Editing a nanobody against 4a-hydroxytetrahydrobiopterin dehydratase

The target is 4a-hydroxytetrahydrobiopterin dehydratase from Protostomia: MSLFINRDYLRLLKLFHPLKSSRLNKHSSALTTNLTKKKMRAKLEGDQRNDTLKQLDTSGWKLVDDRDALSKTFLFKDFNQAFGFMTRVALLAEKLDHHPEWFNVYNKVQVTLSTHDLNGLSTYDSQMAQFMDQCASGTKENNK

The starting nanobody, numbered sequentially like the target: EVQLVESGGGLVQAGGSLRLSCVASGIDVELLDAAWYRQPPGNERDWVATIIDDFILYADSVKGRFTVSRDNAKNTLYLQMNSLEPEDTATYYCWDIIEGIWGQGTLVTVSS

This is the structural model for those sequences.
Amino acid sequence: MSLFINRDYLRLLKLFHPLKSSRLNKHSSALTTNLTKKKMRAKLEGDQRNDTLKQLDTSGWKLVDDRDALSKTFLFKDFNQAFGFMTRVALLAEKLDHHPEWFNVYNKVQVTLSTHDLNGLSTYDSQMAQFMDQCASGTKENNK
Amino acid sequence: EVQLVESGGGLVQAGGSLRLSCVASGIDVELLDAAWYRQPPGNERDWVATIIDDFILYADSVKGRFTVSRDNAKNTLYLQMNSLEPEDTATYYCWDIIEGIWGQGTLVTVSS
């Protein structure tokens, strides 16, 4: 099973990409884009699932005991770093229309990723997990 | 329909510079949310940089030496690589984060 975002999805994103320049695509419908996007998501199955879960486990993502979901807790230096992490993650979350279940207290962000309408993990959960790891890693350079 | 074609790789001495190009078709590069990855010989693919709109993240190993940019006139995403080290030797790929489309890659070899 391959990770799948196809050309029809790109055409819809290009036409209905409301977060891009206002000079280009003022005519898009966010609702129509959202419905199409949800139908195009691929559930993680088979070898793709196993390889994906193995890779994410090395960066600290764990399966939740009672549902098909990924969980990770991020710890930062302070609240500003934790909140900055969340706002950066929001960039991809809005583009995918795929938002994490998360809880923040001070420097801690507890995250759970799952795709509710597929009743399990999808390619969007793995993309979000990878991006969250990138956001957390990229923040460390600002320790100057 | 979306296609990404990398170029600009080659042999370079340590301390040198290269600029990689990722030419997009089927999408305006201004709208392209993308990442650069690299695969060193015999190793797994490593994340290099991510650009979403104007927000750019870099891996710690390249921060300060590599820069991502867009050229809308040429519909191209660039990776400017400065102060190259032998450890930067790899095949470099651009990746459309939304569509999940990879380019074919371009080989960079950094000699000591």
């Amino acid at each position: 099973m391959s990770l799948f975002i196809n050309r029809d999805y790109l055409r819809l994103l290009k036409l209905f990409h409301p977060l891009k320049s206002s000079r280009l695509n003022k005519h898009s419908s966010a609702l129509t884009t959202n419905l199409t996007k949800k139908k195009m998501r691929a559930k993680l199955e088979g070898d793709q699932r196993n390889d994906t879960l193995k890779q994410l486990d090395t960066s600290g993502w764990k399966l939740v005991d009672d549902r098909d979901a990924l969980s990770k807790t991020f710890l930062f230096k302070d609240f500003n770093q934790a909140f900055g992490f969340m706002t950066r993650v929001a960039l991809l979350a809005e583009k995918l229309d795929h938002h994490p279940e998360w809880f923040n207290v001070y420097n801690k962000v507890q995250v759970t990723l799952s795709t509710h309408d597929l009743n399990g993990l999808s390619t969007y959960d793995s993309q979000m997990a990878q991006f969250m790891d990138q956001c957390a890693s990229g923040t460390k350079e600002n320790n100057k | 329909e979306v296609q990404l074609v990398e170029s600009g790789g080659g042999l370079v001495q340590a301390g040198g510079s290269l600029r990689l190009s990722c030419v997009a078709s089927g999408i305006d590069v201004e709208l392209l949310d993308a990442a650069w990855y690299r695969q060193p010989p015999g190793n797994e693919r490593d994340w290099v940089a991510t650009i979403i709109d104007d927000f750019i993240l870099y891996a710690d190993s390249v921060k300060g030496r590599f820069t991502v940019s867009r050229d809308n006139a040429k519909n191209t995403l660039y990776l400017q690589m400065n102060s190259l080290e032998p450890e930067d030797t790899a095949t470099y790929y651009c990746w459309d984060i939304i569509e999940g489309i990879w380019g074919q890659g371009t080989l960079v070899t950094v000699s000591s």

All structures and binding outcomes here are computed predictions, with no measurements behind them.

Problem: Is the starting binder improved by I52->V and F55->M in CDR2, with G100->L in CDR3?

Solution: It appears not; predicted binding barely changes. V52 keeps the target's K95 and F131 but trades L92 for L91. Flexible M55 adds target F131 to the old ring's partners, R88 and L91, while L100 only grazes target Q127. The starting design remains the incumbent.

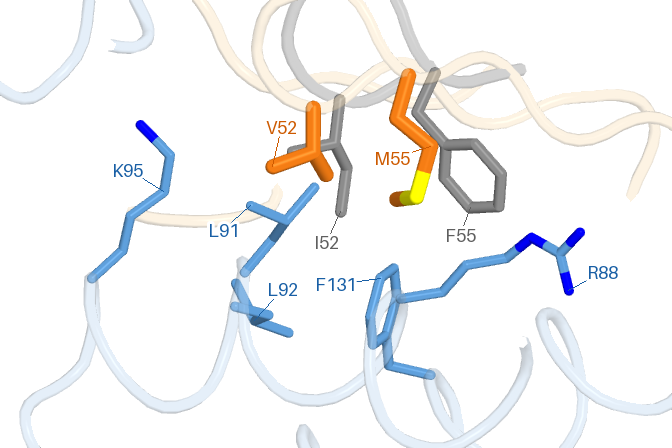
I52->V and F55->M near target R88, L91, L92, K95 and F131, with old side chains gray, new ones orange and target residues blue. These views use one predicted model apiece and draw its polar contacts as dashes; a bond that most other predictions lack is treated as absent in the text.

Problem: With D53->Y in CDR2 and I98->L and E99->S in CDR3, does the variant bind more tightly than the incumbent?

Solution: No, far less tightly by prediction, and without a reliable pose. In the incumbent, D53 forms salt bridges with target K20 and K95, and I98 rests against K95. Tyrosine cannot supply that negative charge, one possible cause among three edits.

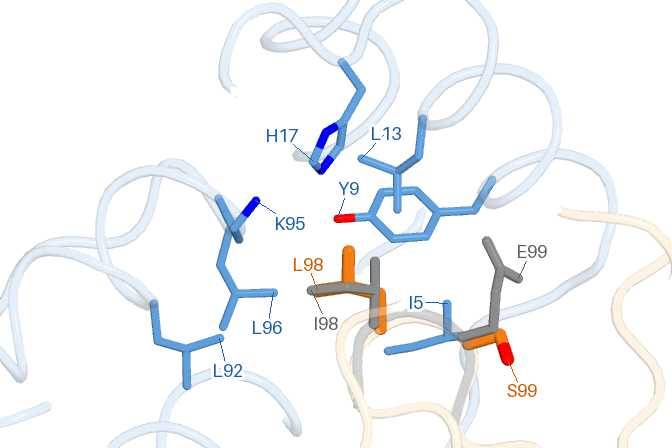
I98->L and E99->S laid onto the incumbent's pose, near target L13, H17, L92, K95 and L96.

Problem: Do D53->E and F55->Y, both in CDR2, leave binding better or worse?

Solution: Far worse, as modelled, with no dependable placement. Glutamate keeps the charge but lengthens the side chain serving the target's lysines; tyrosine adds a hydroxyl beside target R88 and L91. Either might spoil a close fit.

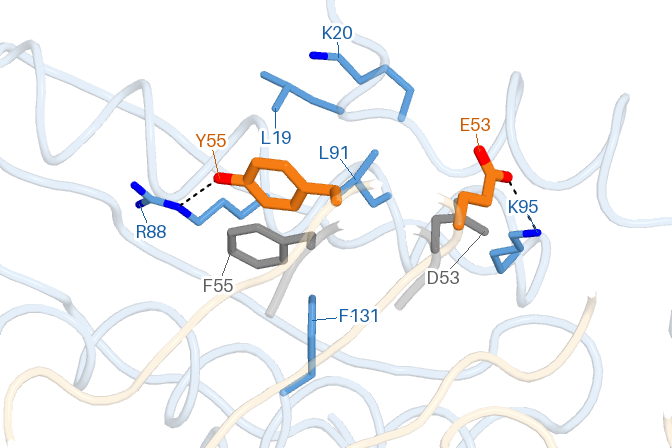
D53->E and F55->Y near target K20, R88, L91 and K95.

Problem: Is D33->Q in CDR1 with I97->Y in CDR3 an upgrade?

Solution: No, more of a predicted sidegrade, so the incumbent stays. Q33 still lies against target K95 but loses the salt bridge. In a shifted pose, Y97 exchanges a backbone hydrogen bond to target Q127 for packing on L92 and F131 and a hydrogen bond to Q134. Gains may offset losses.

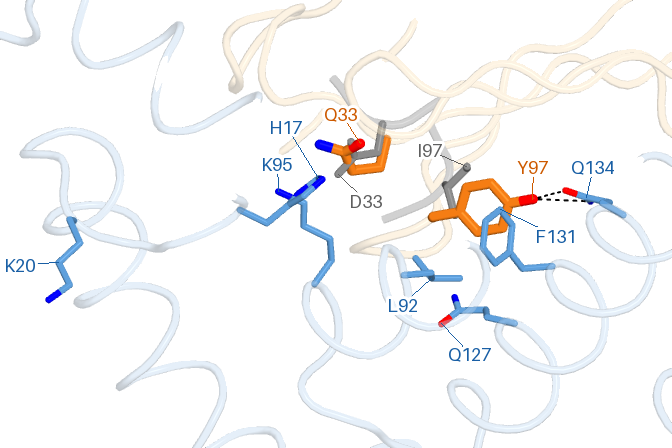
I97->Y and D33->Q near target L92, K95, Q127, F131 and Q134.

Problem: Does a variant with D33->E in CDR1 and I98->S and G100->L in CDR3 bind less or more avidly?

Solution: Far less avidly, the prediction says, and its position is uncertain. The incumbent's D33 and I98 both meet target K95. Small, polar serine may remove useful hydrophobic cover, or the longer acid may fit poorly.

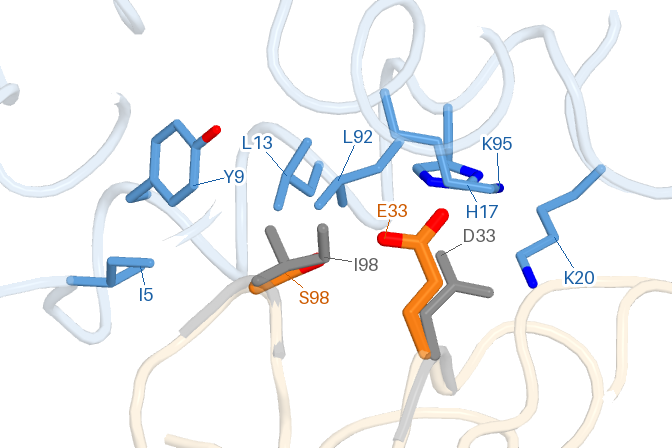
I98->S and D33->E laid onto the incumbent's pose, near target H17, K20, L92 and K95.

Problem: Would a variant with E30->D in CDR1 and F55->M in CDR2 outcompete the incumbent?

Solution: Yes, plausibly; it is predicted to bind better and becomes the incumbent. The pose shifts, and position 30 loses its backbone hydrogen bond to target K20. M55 again reaches target F131 alongside R88 and L91, which may help, although the same edit brought no net gain in trial 1.

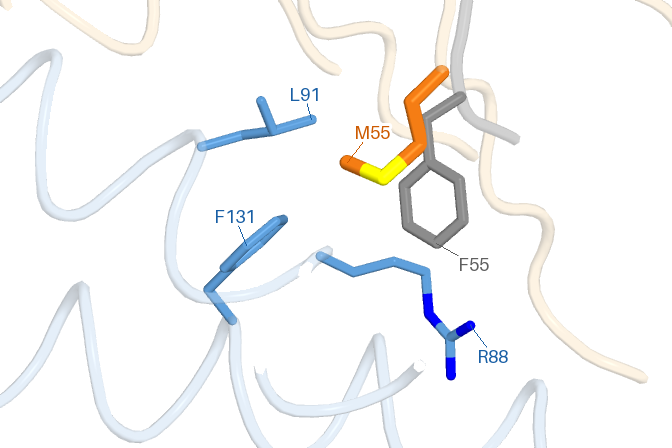
F55->M near target R88, L91 and F131.

Problem: Is the binder improved by I52->V in CDR2 with I98->V and E99->I in CDR3?

Solution: It appears not; computed binding is about level, and the incumbent stands. V52 again swaps target L92 for L91, and V98 preserves the contact with K95. Where E99 only brushed target T36 and M40, nonpolar I99 settles against T36.

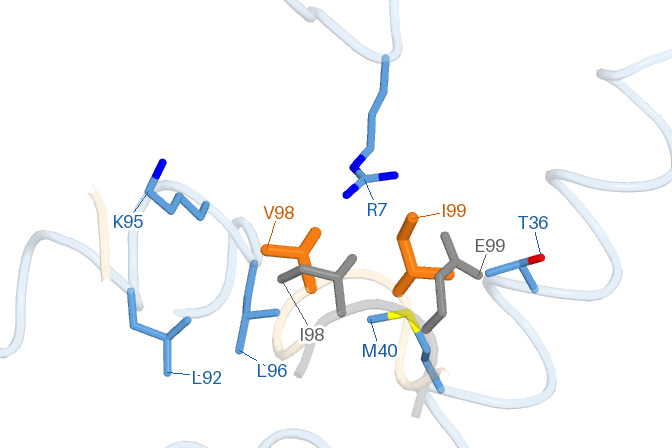
I98->V and E99->I near target T36, M40, K95 and L96.

Problem: Do I56->P in CDR2 and I98->V and G100->L in CDR3 give tighter binding?

Solution: No, far weaker predicted binding, with no trustworthy pose. I56 has no lasting target contact, and the other two edits have appeared in tolerated combinations. Proline may therefore distort the backbone between the binder's contacting residues M55 and L57.

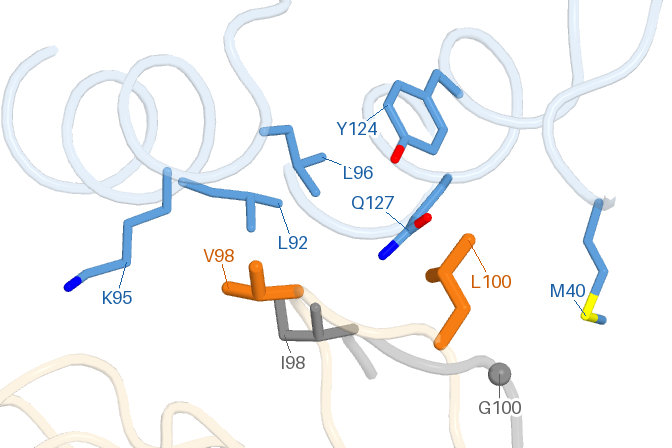
I98->V and G100->L near target M40, K95, L96, Y124 and Q127.

Problem: Is binding better or worse after L31->T and D33->K in CDR1 and D53->N in CDR2?

Solution: Far worse in the model, which cannot place the variant reliably. L31 is no longer a steady contact, but both aspartates pair with target K95. Neutralizing one and reversing the other's charge plausibly turns attraction into repulsion.

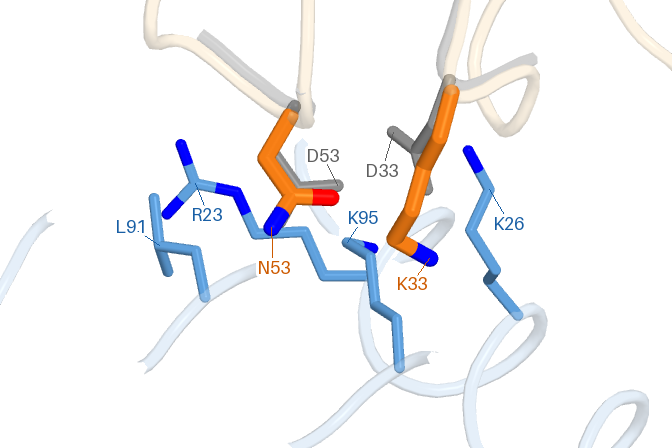
D33->K and D53->N laid onto the incumbent's pose, near target R23, K26, L91 and K95.

Problem: Is combining L31->V in CDR1, I52->V in CDR2, and E99->I and G100->L in CDR3 an upgrade?

Solution: Yes, a predicted upgrade, and all four carry forward. V31 gains target K26, V52 trades L92 for L91, and I99 lies against T36. While G100 only skimmed target M40, L100 packs against T123 and Q127. The binder's I98 also gains a backbone hydrogen bond to target Y124. Broader packing may explain the gain, though no edit is isolated.

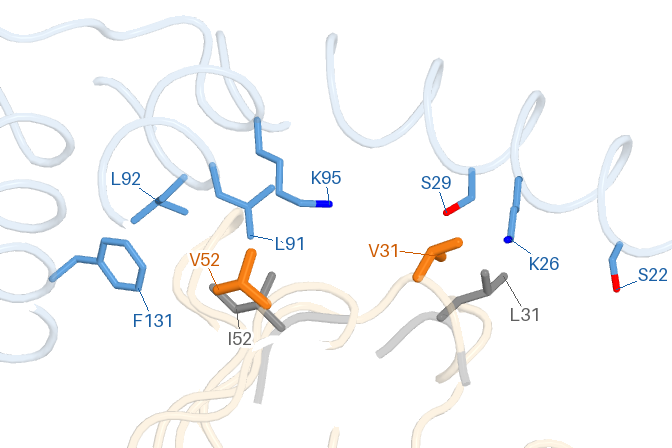
I52->V and L31->V near target K26, L91, L92, K95 and F131.

Problem: With D33->N in CDR1, L57->D in CDR2 and I99->S in CDR3, is binding less or more avid?

Solution: Far less avid by computation, with no convincing pose. The edits remove an acid from target K95, put a charge where leucine covers F131, Q134 and C135, and shrink the side chain against T36. Burying that new charge could be especially costly.

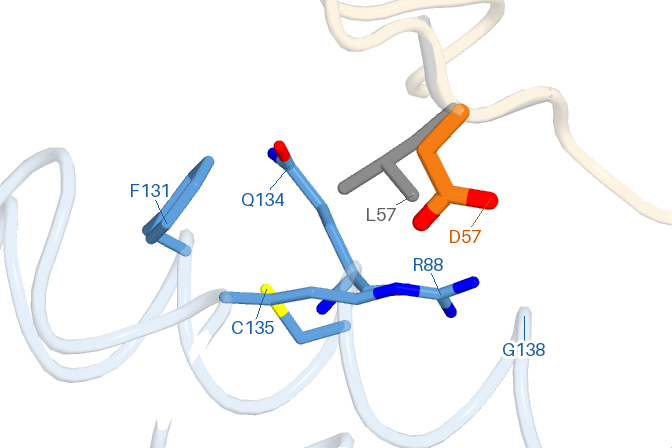
L57->D laid onto the incumbent's pose, near target F131, Q134 and C135.

Problem: Would D28->E in CDR1, with D53->S, M55->I and L57->Y in CDR2, let the variant outcompete the incumbent?

Solution: No, it is predicted to lose badly and has no clear placement. D28 scarcely reaches target N25, so suspicion falls on CDR2. Serine cannot form the salt bridge to target K95, while branched isoleucine and bulky tyrosine reshape the surface facing F131.

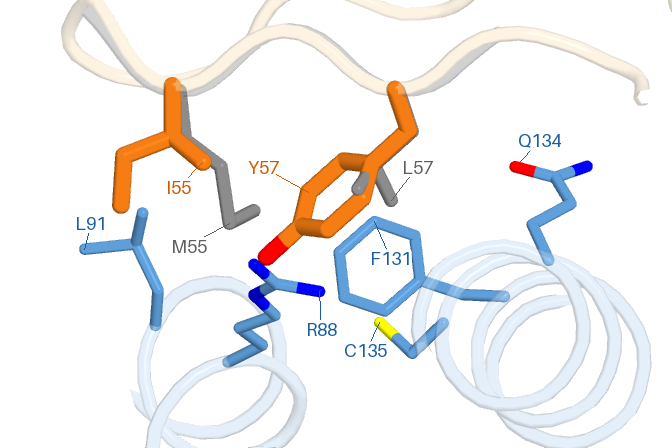
L57->Y and M55->I laid onto the incumbent's pose, near target R88, L91, F131, Q134 and C135.

Problem: Is the binder improved by W95->Y and I97->T in CDR3?

Solution: It appears not; predicted binding worsens greatly. Y95 meets target Q130, whereas tryptophan lay against Q127. T97 hydrogen-bonds to target Q127 but loses L92. As the pose moves, the binder's W47 loses its hydrogen bond to target Q134, and its T50 leaves F131. New polar contacts apparently do not compensate.

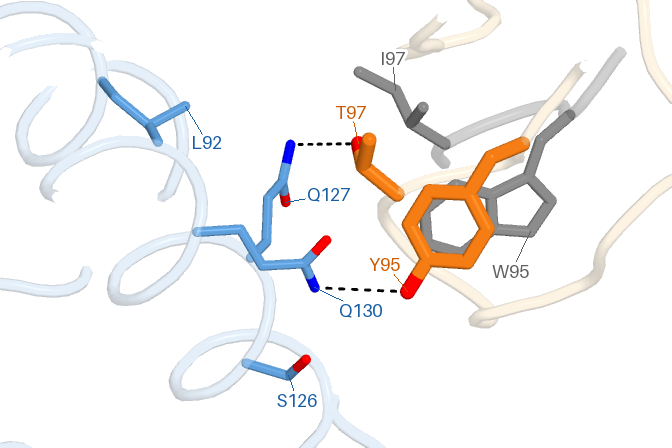
I97->T and W95->Y near target L92, Q127 and Q130.

Problem: Does a variant with L57->I in CDR2 and I97->L in CDR3 bind more tightly?

Solution: No, far less tightly, as predicted. I57 keeps target F131 and C135 but loses Q134, and L97 moves from L92 and Q127 to Q130. The shifted binder also loses hydrogen bonds from framework Y37 and W47 to target Q130 and Q134. Even exchanging isomers can apparently unsettle this interface.

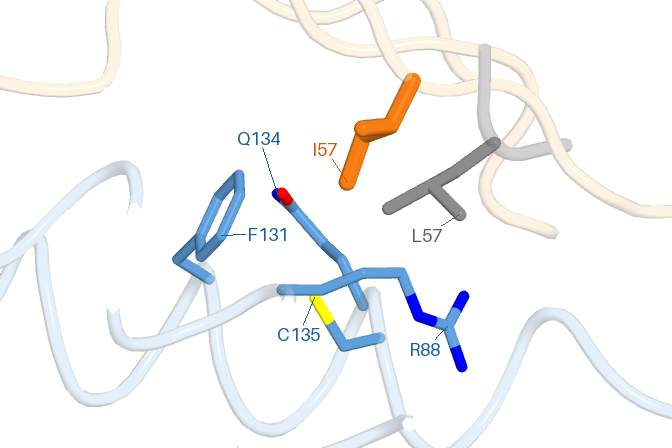
L57->I near target F131, Q134 and C135.

Problem: Do D54->S in CDR2 and I97->L and I98->V in CDR3 leave binding better or worse?

Solution: Better, by prediction, and all three are kept. Neither residue at 54 holds a steady contact. L97 retains target L92 and the backbone hydrogen bond to Q127, and now also packs against Q127. V98 gives up target K37 but keeps L96 and its backbone bond to Y124. The pose shifts and sheds some other contacts, so the gain is only partly explained. Leucine can evidently work at 97, casting suspicion on L57->I in trial 14.

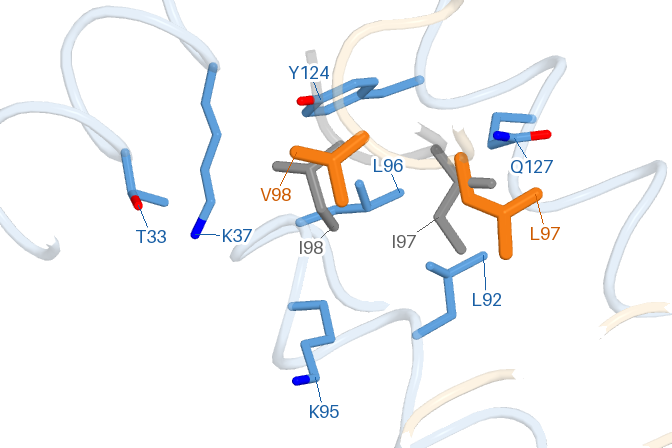
I98->V and I97->L near target K37, L92, L96, Y124 and Q127.

This design is the overall best, predicted to bind far better than the start: EVQLVESGGGLVQAGGSLRLSCVASGIDVDVLDAAWYRQPPGNERDWVATIVDSMILYADSVKGRFTVSRDNAKNTLYLQMNSLEPEDTATYYCWDLVILIWGQGTLVTVSS

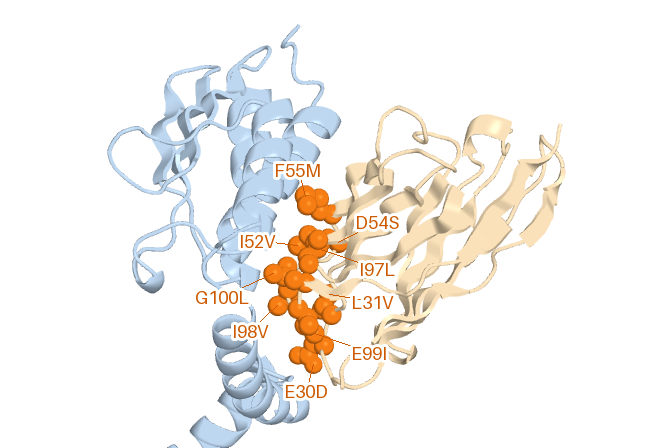
The whole final complex, with the target pale blue, the binder pale orange and side chains that differ from the start as orange spheres.

The predictions favor short acids at binder positions 33 and 53, paired with target K95. Every variant replacing D53 fares far worse, though always with other edits, while glutamine at 33 is tolerated in one combination. They also favor nonpolar V52, M55 and L57 over the target's helical surface of L91, F131 and C135, with the binder's Y37, W47 and T50 hydrogen-bonding to target Q134.

In CDR3, the favored arrangement is W95 beside target Q127, then aliphatic side chains at 97 to 100 against target L92, L96, T36, M40 and T123, with backbone hydrogen bonds to Q127 and Y124. Judging from combined edits, the predictions discourage positive charge facing target K95, proline at binder position 56, replacing L57, and small polar residues at 97 or 98.